Designing a minibinder against CutA

A lone tryptophan, set on a strand beside a tyrosine, stands out in this binding site on the cation tolerance protein CutA from Gemmatimonadota. The rest of the site is rich in glutamate and aspartate, with nonpolar patches formed by loop prolines and nearby helices.

Target sequence: MPQQAEASTLLVLTTLPDGETARTMLRMLLERHLVACGTVLEGVTSVYRWEGTIEEAREVQVLLKTSSGRWEALRDAVEELHPYDVPELLALPVTTGLPAYLAWVGRETQLEGKSG

Starting minibinder, 66 residues: NSPAEAERVYRETKAILRRLLSNSKPGHGKMTKRSLYRYLKLVFAEADVTDEEFERIFDAAWEAVQ

The two are predicted to dock like this:
């Protein structure tokens, strides 16, 4: 079934400098109904090339769950809220999952259920 | 008209900047004065300080942690 033609769930990846910052950003995103939840993975080391040098940094990996219809609003909010100048922000489509969980993600990220 | 609120915002801004910038590790390159200003302005958006007042507070805190 071509379920990709309708709203679907996105798994969104972004890294942050520490857990306090990650939780602060998550609260703001949740308050705006831009994500259904976020998982914070502490103790992560990122290795990357920066201005010609390979560097390492301790970071926090955040996994966000949202609906595809919210992507552009989420992207814009993260660009506003994120303490990095150019943050990691990658969206991966969720091809399948527990139906009740996917439905819950959709419900928590709906904006228009109040007036419209 | 809230000197106590401005002092609180200054103290907390300074503490956050020290935490994020105390590492001389590679991660500092991803954070700039501009991106941290934007972030902290939103962290304190509901504080009783004006935009102009927050800009002065941030600049003072930034200089204090250099």
């Amino acid at each position: 079934m071509p379920q990709q033609a309708e709203a679907s769930t996105l798994l969104v990846l972004t890294t942050l400098p520490d857990g306090e910052t990650a939780r602060t950003m998550l609260r703001m995103l949740l308050e705006r109904h831009l994500v259904a939840c976020g998982t914070v993975l502490e103790g992560v080391t990122s290795v990357y090339r920066w201005e010609g040098t390979i560097e390492e940094a301790r970071e926090v990996q955040v996994l966000l769950k949202t609906s595809s219809g919210r992507w552009e609003a989420l992207r814009d909010a993260v660009e506003e809220l994120h303490p990095y100048d150019v943050p990691e922000l990658l969206a991966l489509p969720v091809t399948t999952g527990l139906p009740a969980y996917l439905a819950w993600v959709g419900r928590e990220t709906q904006l228009e259920g109040k007036s419209g | 008209n809230s000197p106590a609120e401005a002092e609180r915002v200054y103290r907390e801004t300074k503490a956050i900047l020290r935490r994020l910038l105390s590492n001389s590790k590679p991660g500092h390159g991803k954070m700039t004065k501009r991106s941290l200003y934007r972030y902290l302005k939103l962290v304190f958006a509901e504080a009783d300080v004006t935009d102009e007042e927050f800009e002065r507070i941030f600049d003072a805190a930034w200089e204090a942690v250099q």

All structures and binding outcomes here are computational estimates, and none has been measured.

At the start, the binder's helix 1 meets target P17, D18 and E20, the following loop lies along target Y84 and D85, and helix 2 covers target T21, E80, L81 and P83. Each mutant is made from and compared with the template, meaning the best design so far.

L20W, in helix 1, is a poorer predicted binder. The leucine rests against target P17. Tryptophan keeps that contact, reaches target T21 and P83, and hydrogen-bonds to D18. These added contacts do not explain the loss, though the large ring may be awkward to accommodate.

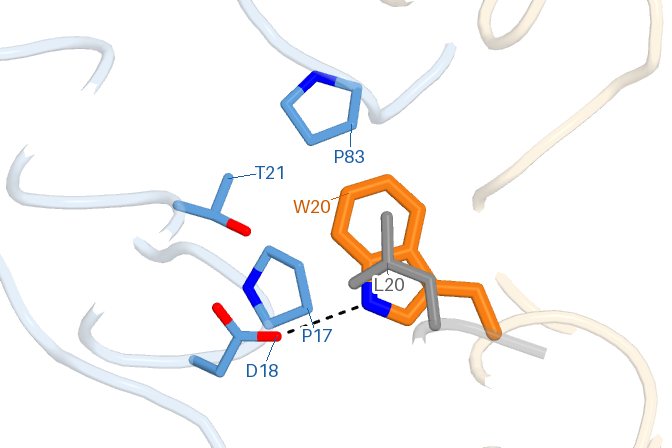
L20W near target P17, D18, T21 and P83, with the old side chain in gray, the new one in orange and target residues in blue. The close-ups each come from a single predicted structure, whose polar contacts are dashed; only those that persist from model to model count as bonds in the text.

Y39F, in helix 2, leaves predicted affinity about the same. Tyrosine lies against target T21 and P83, and phenylalanine does likewise while also meeting T24. The hydroxyl therefore seems dispensable, but the template keeps its tyrosine.

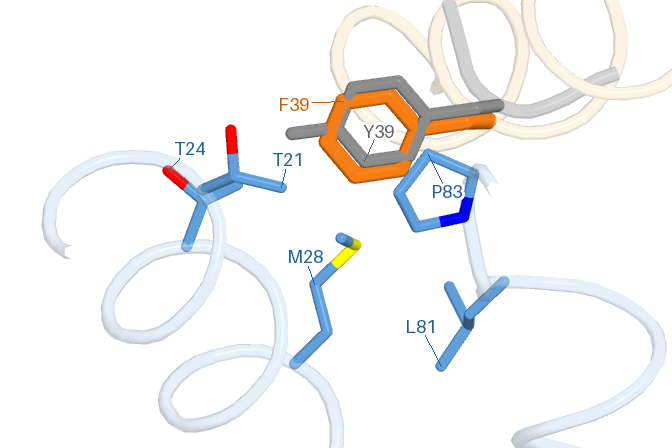
Y39F among target T21, T24, M28, L81 and P83.

R19Y/G29F underperforms severely in silico. In the template, R19 on helix 1 forms salt bridges with target D18 and E20, and G29 in the loop only grazes target W50. The mutant cannot be placed reliably on the target, so its contacts are unknown. Lost charge pairing or crowding in the loop could each be responsible.

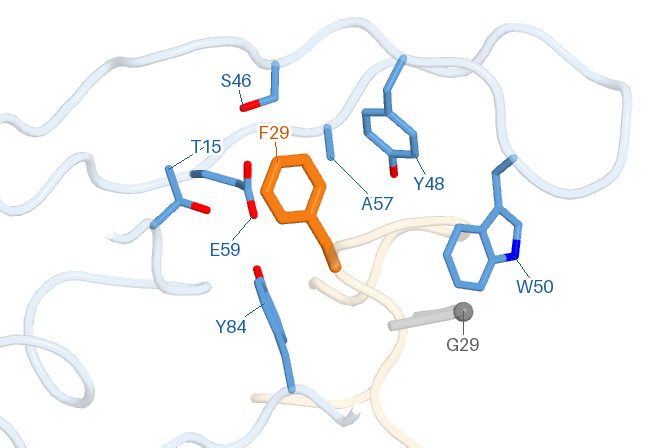
G29F, overlaid on the template's pose, near target Y48, W50, E59 and Y84.

The loop mutant H28P/K30R is a better predicted binder and becomes the template. H28 has no lasting contact, whereas proline sits against target W50 and V86 and makes a backbone hydrogen bond with V86. Binder K30 lies along target Y48 and Y84 and pairs with E59. Arginine instead forms a salt bridge with target D85, keeping the backbone bond to that residue.

Binder K25 takes over at target E59 and Y84 and also meets A57, while binder S35 stops leaning on target D85. The rearranged loop may fit better overall, but neither replacement can be credited alone.

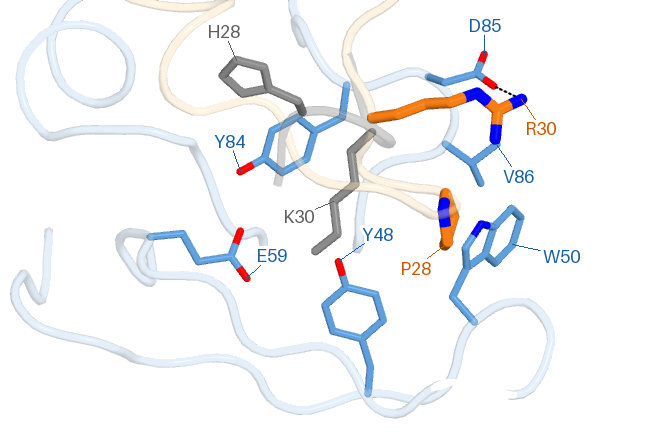
H28P/K30R with target Y48, W50, E59, Y84, D85 and V86.

With K25R/R38L, predicted affinity is much lower. In the loop, arginine keeps the lysine's contacts with target A57, E59 and Y84 and adds hydrogen bonds to Y84 and the R58 backbone, but it loses Y48. On helix 2, residue 38 only skims target E80 before and after. Losing the Y48 contact or a positive charge near E80 might be the cause, and this pair cannot separate them.

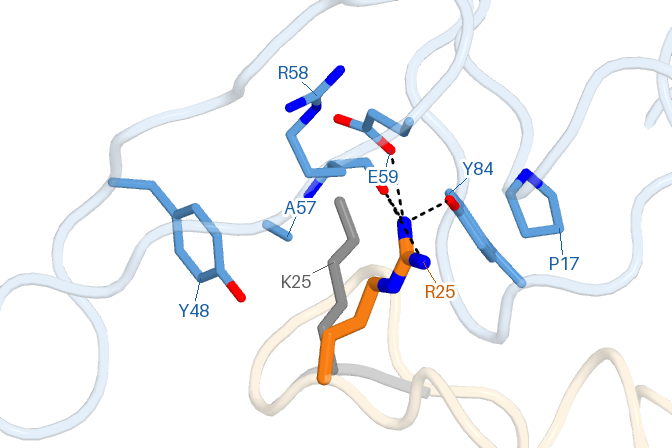
K25R beside target Y48, A57, R58, E59 and Y84.

Y39I is predicted to diminish binding sharply. The template's tyrosine spans target T21, T24 and P83. Isoleucine meets L81 and P83 but leaves the threonines, and closer contact between binder R38 and target E80 does not compensate. Since phenylalanine is tolerated, the reach and flat face of an aromatic ring probably matter here.

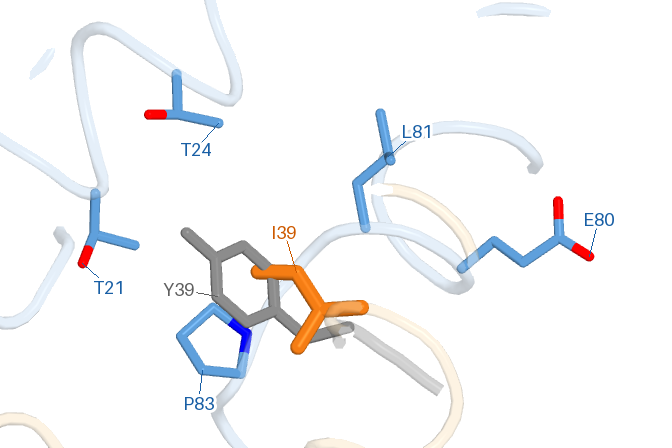
Y39I among target T21, T24, E80, L81 and P83.

The charge reversal R19E is predicted to be harmful. Arginine pairs with target D18 and E20 and, in this template, hydrogen-bonds to T21. Glutamate gives up these interactions and puts a negative charge close to D18, probably turning attraction into repulsion.

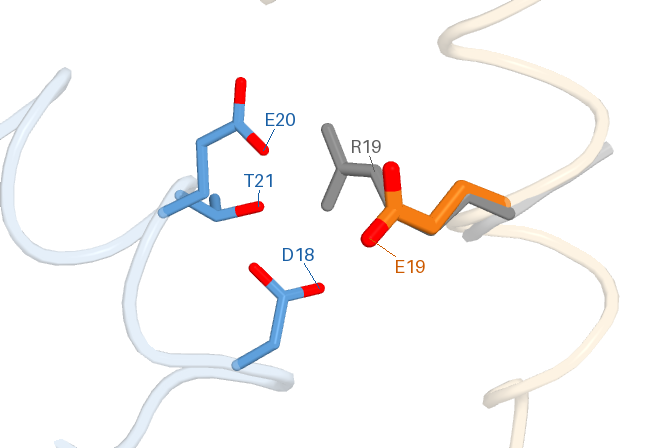
R19E facing target D18, E20 and T21.

E46K, in the loop after helix 2, is predicted to be harmless but brings no clear gain and is not kept. The glutamate has no steady partner, and lysine just brushes target E31, while binder Y39 picks up target L81. Position 46 may be too peripheral for its charge to count.

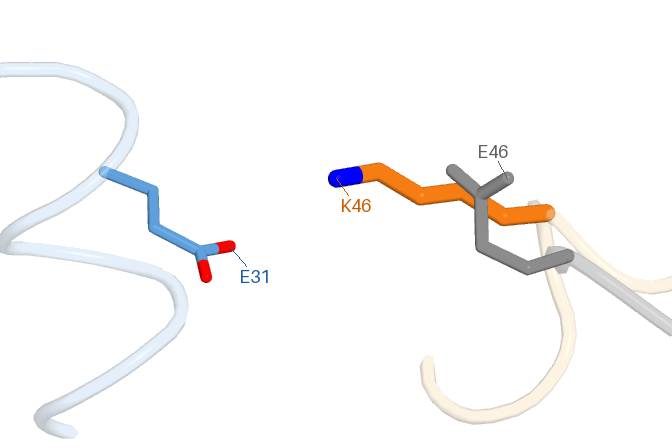
E46K near target E31.

A6R performs about as well as the template in silico and is also left behind. Neither alanine nor arginine makes a lasting target contact from this early part of helix 1, which suggests that positive charge away from the interface offers little.

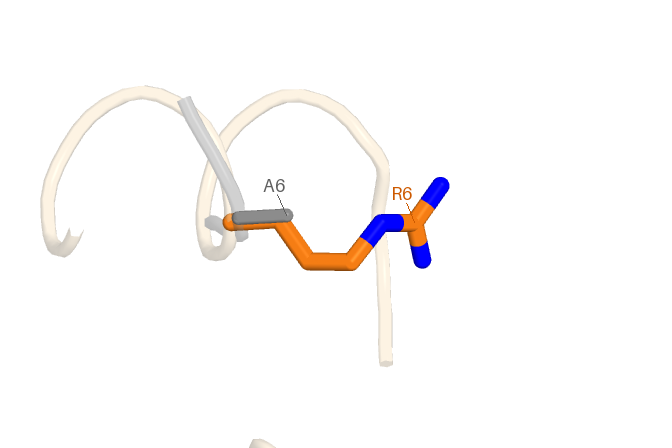
A6R, with no target residue close enough to draw.

N23K, in helix 1, is predicted to boost binding and joins the template. Asparagine makes only glancing contact with target D18, while lysine lies against both P17 and D18. Its longer chain plausibly covers the proline and brings positive charge toward an acidic patch, although no salt bridge appears.

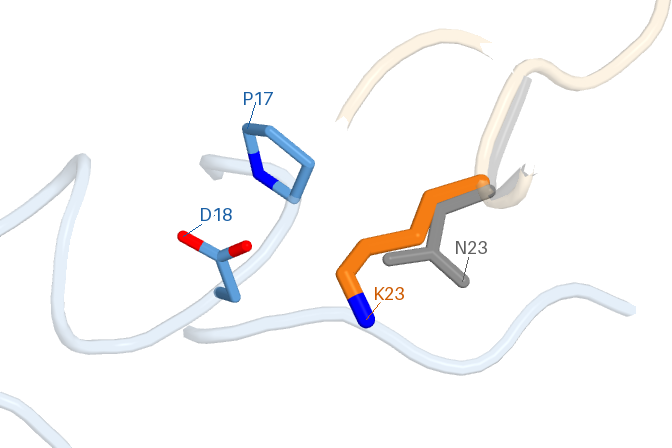
N23K beside target P17 and D18.

Predicted affinity is lower for R19K/K23E. Lysine at 19 preserves the salt bridges to target D18 and E20 but loses the close fit against E20 and the hydrogen bond to T21. Glutamate at 23 still touches target P17 and D18, now setting acid beside acid, and binder L20 slips off P17. Either replacement could contribute to the loss.

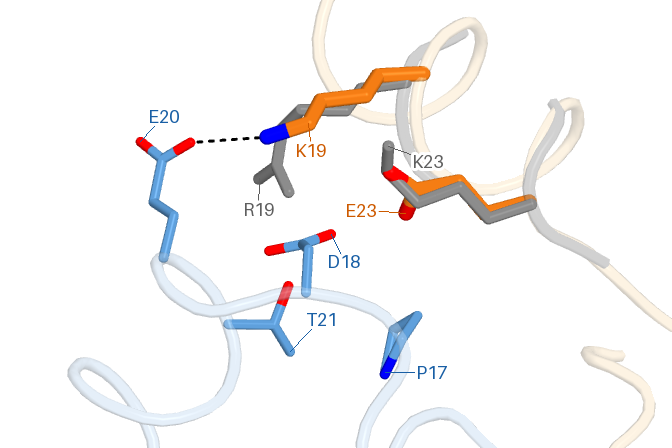
R19K/K23E with target P17, D18, E20 and T21.

L36A, in helix 2, is a far poorer predicted binder. Leucine presses against target P83, which alanine scarcely reaches, and binder M31 also loses contact with target P17. The leucine may both cover P83 and brace the neighbouring binder loop.

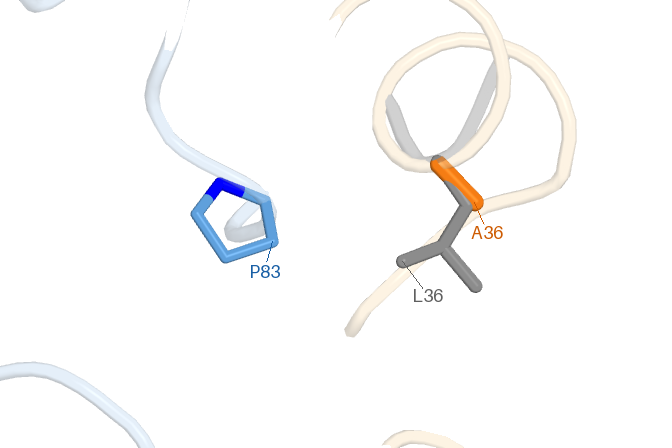
L36A next to target P83.

L42G, further along helix 2, outperforms the template in silico and is carried forward. Leucine rests on target E80 and L81, whereas glycine only lightly meets target M28 and L81. The contacts do not explain the gain, and glycine usually destabilizes a helix. One possibility is that removing bulk lets the helix settle more comfortably against the target.

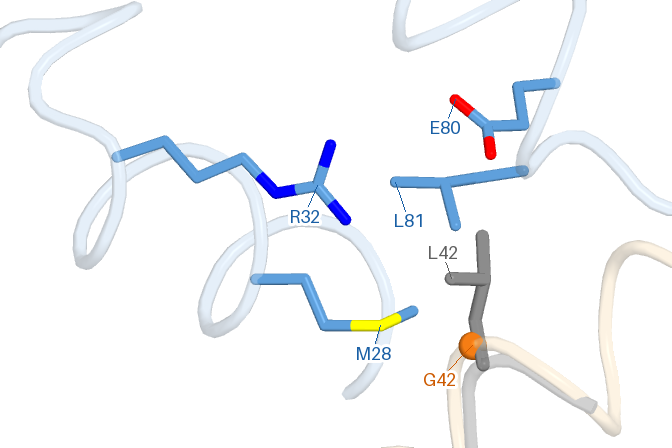
L42G near target M28, R32, E80 and L81.

L36M is predicted to diminish binding. Methionine makes only marginal contact with target P83, where leucine fits closely. Elsewhere, binder K23 gains a salt bridge to target D18 and binder P26 meets target W50, but binder Y39 loses target T24. Taken with the alanine mutant, this suggests that leucine's branched shape matters as well as its hydrophobicity.

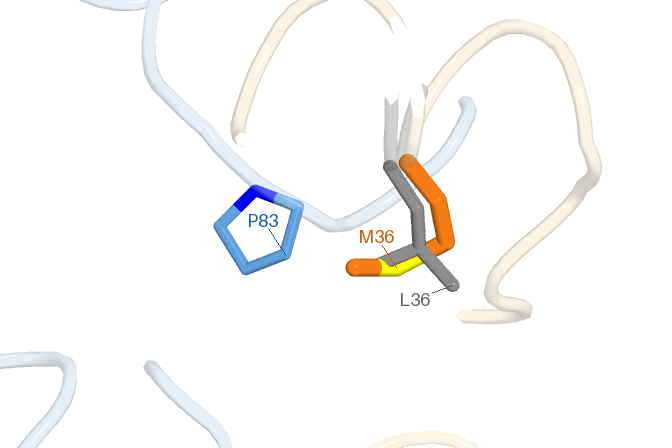
L36M next to target P83.

The loop replacement R30W underperforms in silico. Tryptophan retains the backbone hydrogen bond to target D85 but loses arginine's salt bridge and side-chain contact there, and it gains no new partner. A positive side chain appears to suit this aspartate better than a large neutral ring.

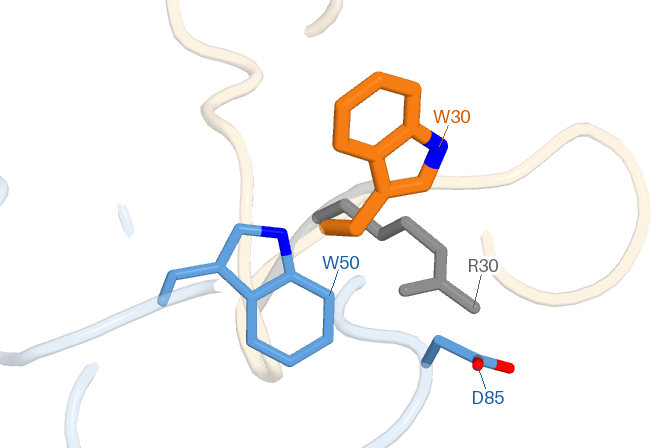
R30W with target W50 and D85.

K23R/Y39Q is predicted to be very harmful. Arginine at 23 keeps the contacts with target P17 and D18 and adds a salt bridge to D18. Glutamine at 39 stays on target L81 and P83, adding H82 and a hydrogen bond to the L81 backbone, but it abandons T21 and T24. The resemblance to Y39I makes the missing ring the likelier cause, though neither replacement is tested alone.

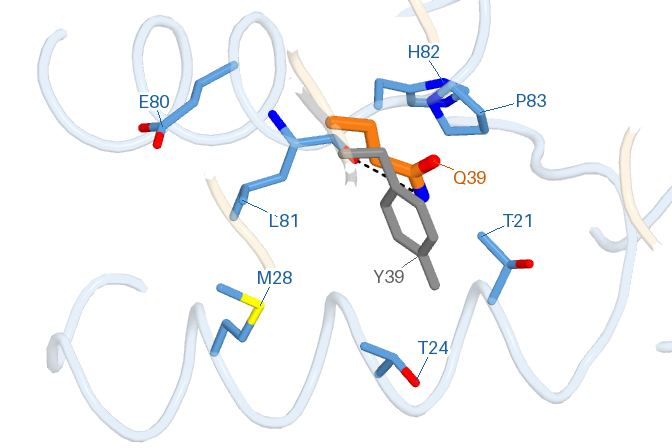
Y39Q among target T21, T24, L81, H82 and P83.

For V43E, in helix 2, predicted affinity is far lower. Valine and glutamate both sit at the very edge of contact with target T24 and M28, so direct contacts say little. Binder Y39 does lose target T24. A carboxylate may be poorly solvated in this spot and may disturb the adjacent ring.

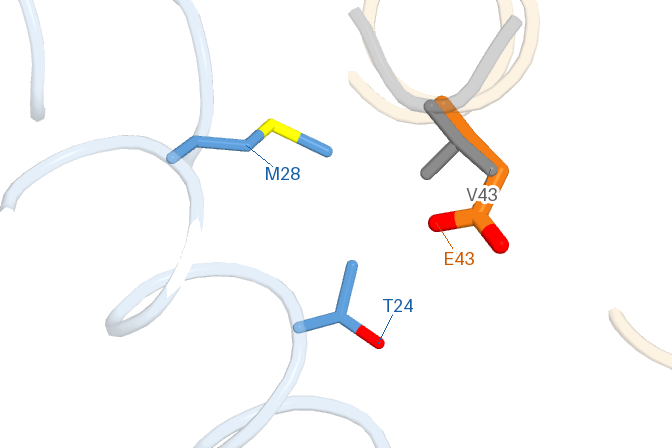
V43E near target T24 and M28.

The best design overall is N23K/H28P/K30R/L42G, a far better predicted binder than the starting design, with a confidently modelled interface.

Final sequence: NSPAEAERVYRETKAILRRLLSKSKPGPGRMTKRSLYRYLKGVFAEADVTDEEFERIFDAAWEAVQ

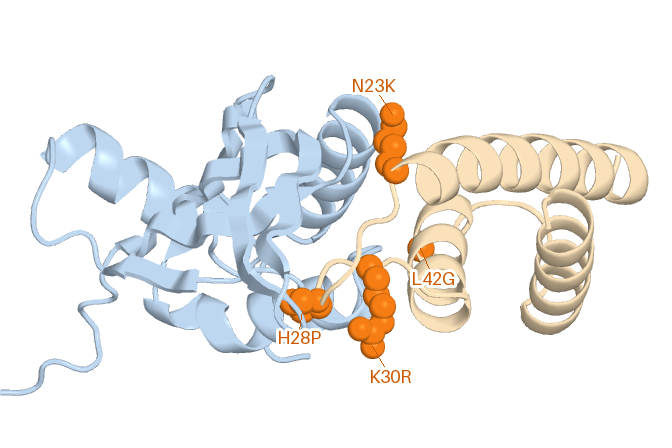
The final complex, with the target in pale blue, the binder in pale orange and side chains that differ from the start as orange spheres.

On helix 1, the predictions favor long, positive side chains facing the acidic patch at target D18 and E20. Binder R19 supplies the salt bridges, while K23 and L20 cover target P17. In the binder loop, they favor K25 against target Y48, E59 and Y84, and the combination of P28 on target W50 and V86 with R30 on target D85. Binder P26, M31, T32, R34 and S35 also make contacts in the final model, but no alternatives are tested there.

On helix 2, the predictions favor leucine at 36 against target P83 and an aromatic ring at 39 stretching from that proline to target T21 and T24. Binder R38 is retained beside target E79 and E80, and glycine is preferred to leucine at binder position 42.

The changes predicted to be worth avoiding in the binder are acidic residues facing target D18 or placed at 43, tryptophan at 20 or 30, alanine or methionine at 36, and loss of the ring at 39. Extra positive charge away from the main contacts brings no predicted benefit, and added contacts alone do not ensure higher predicted affinity.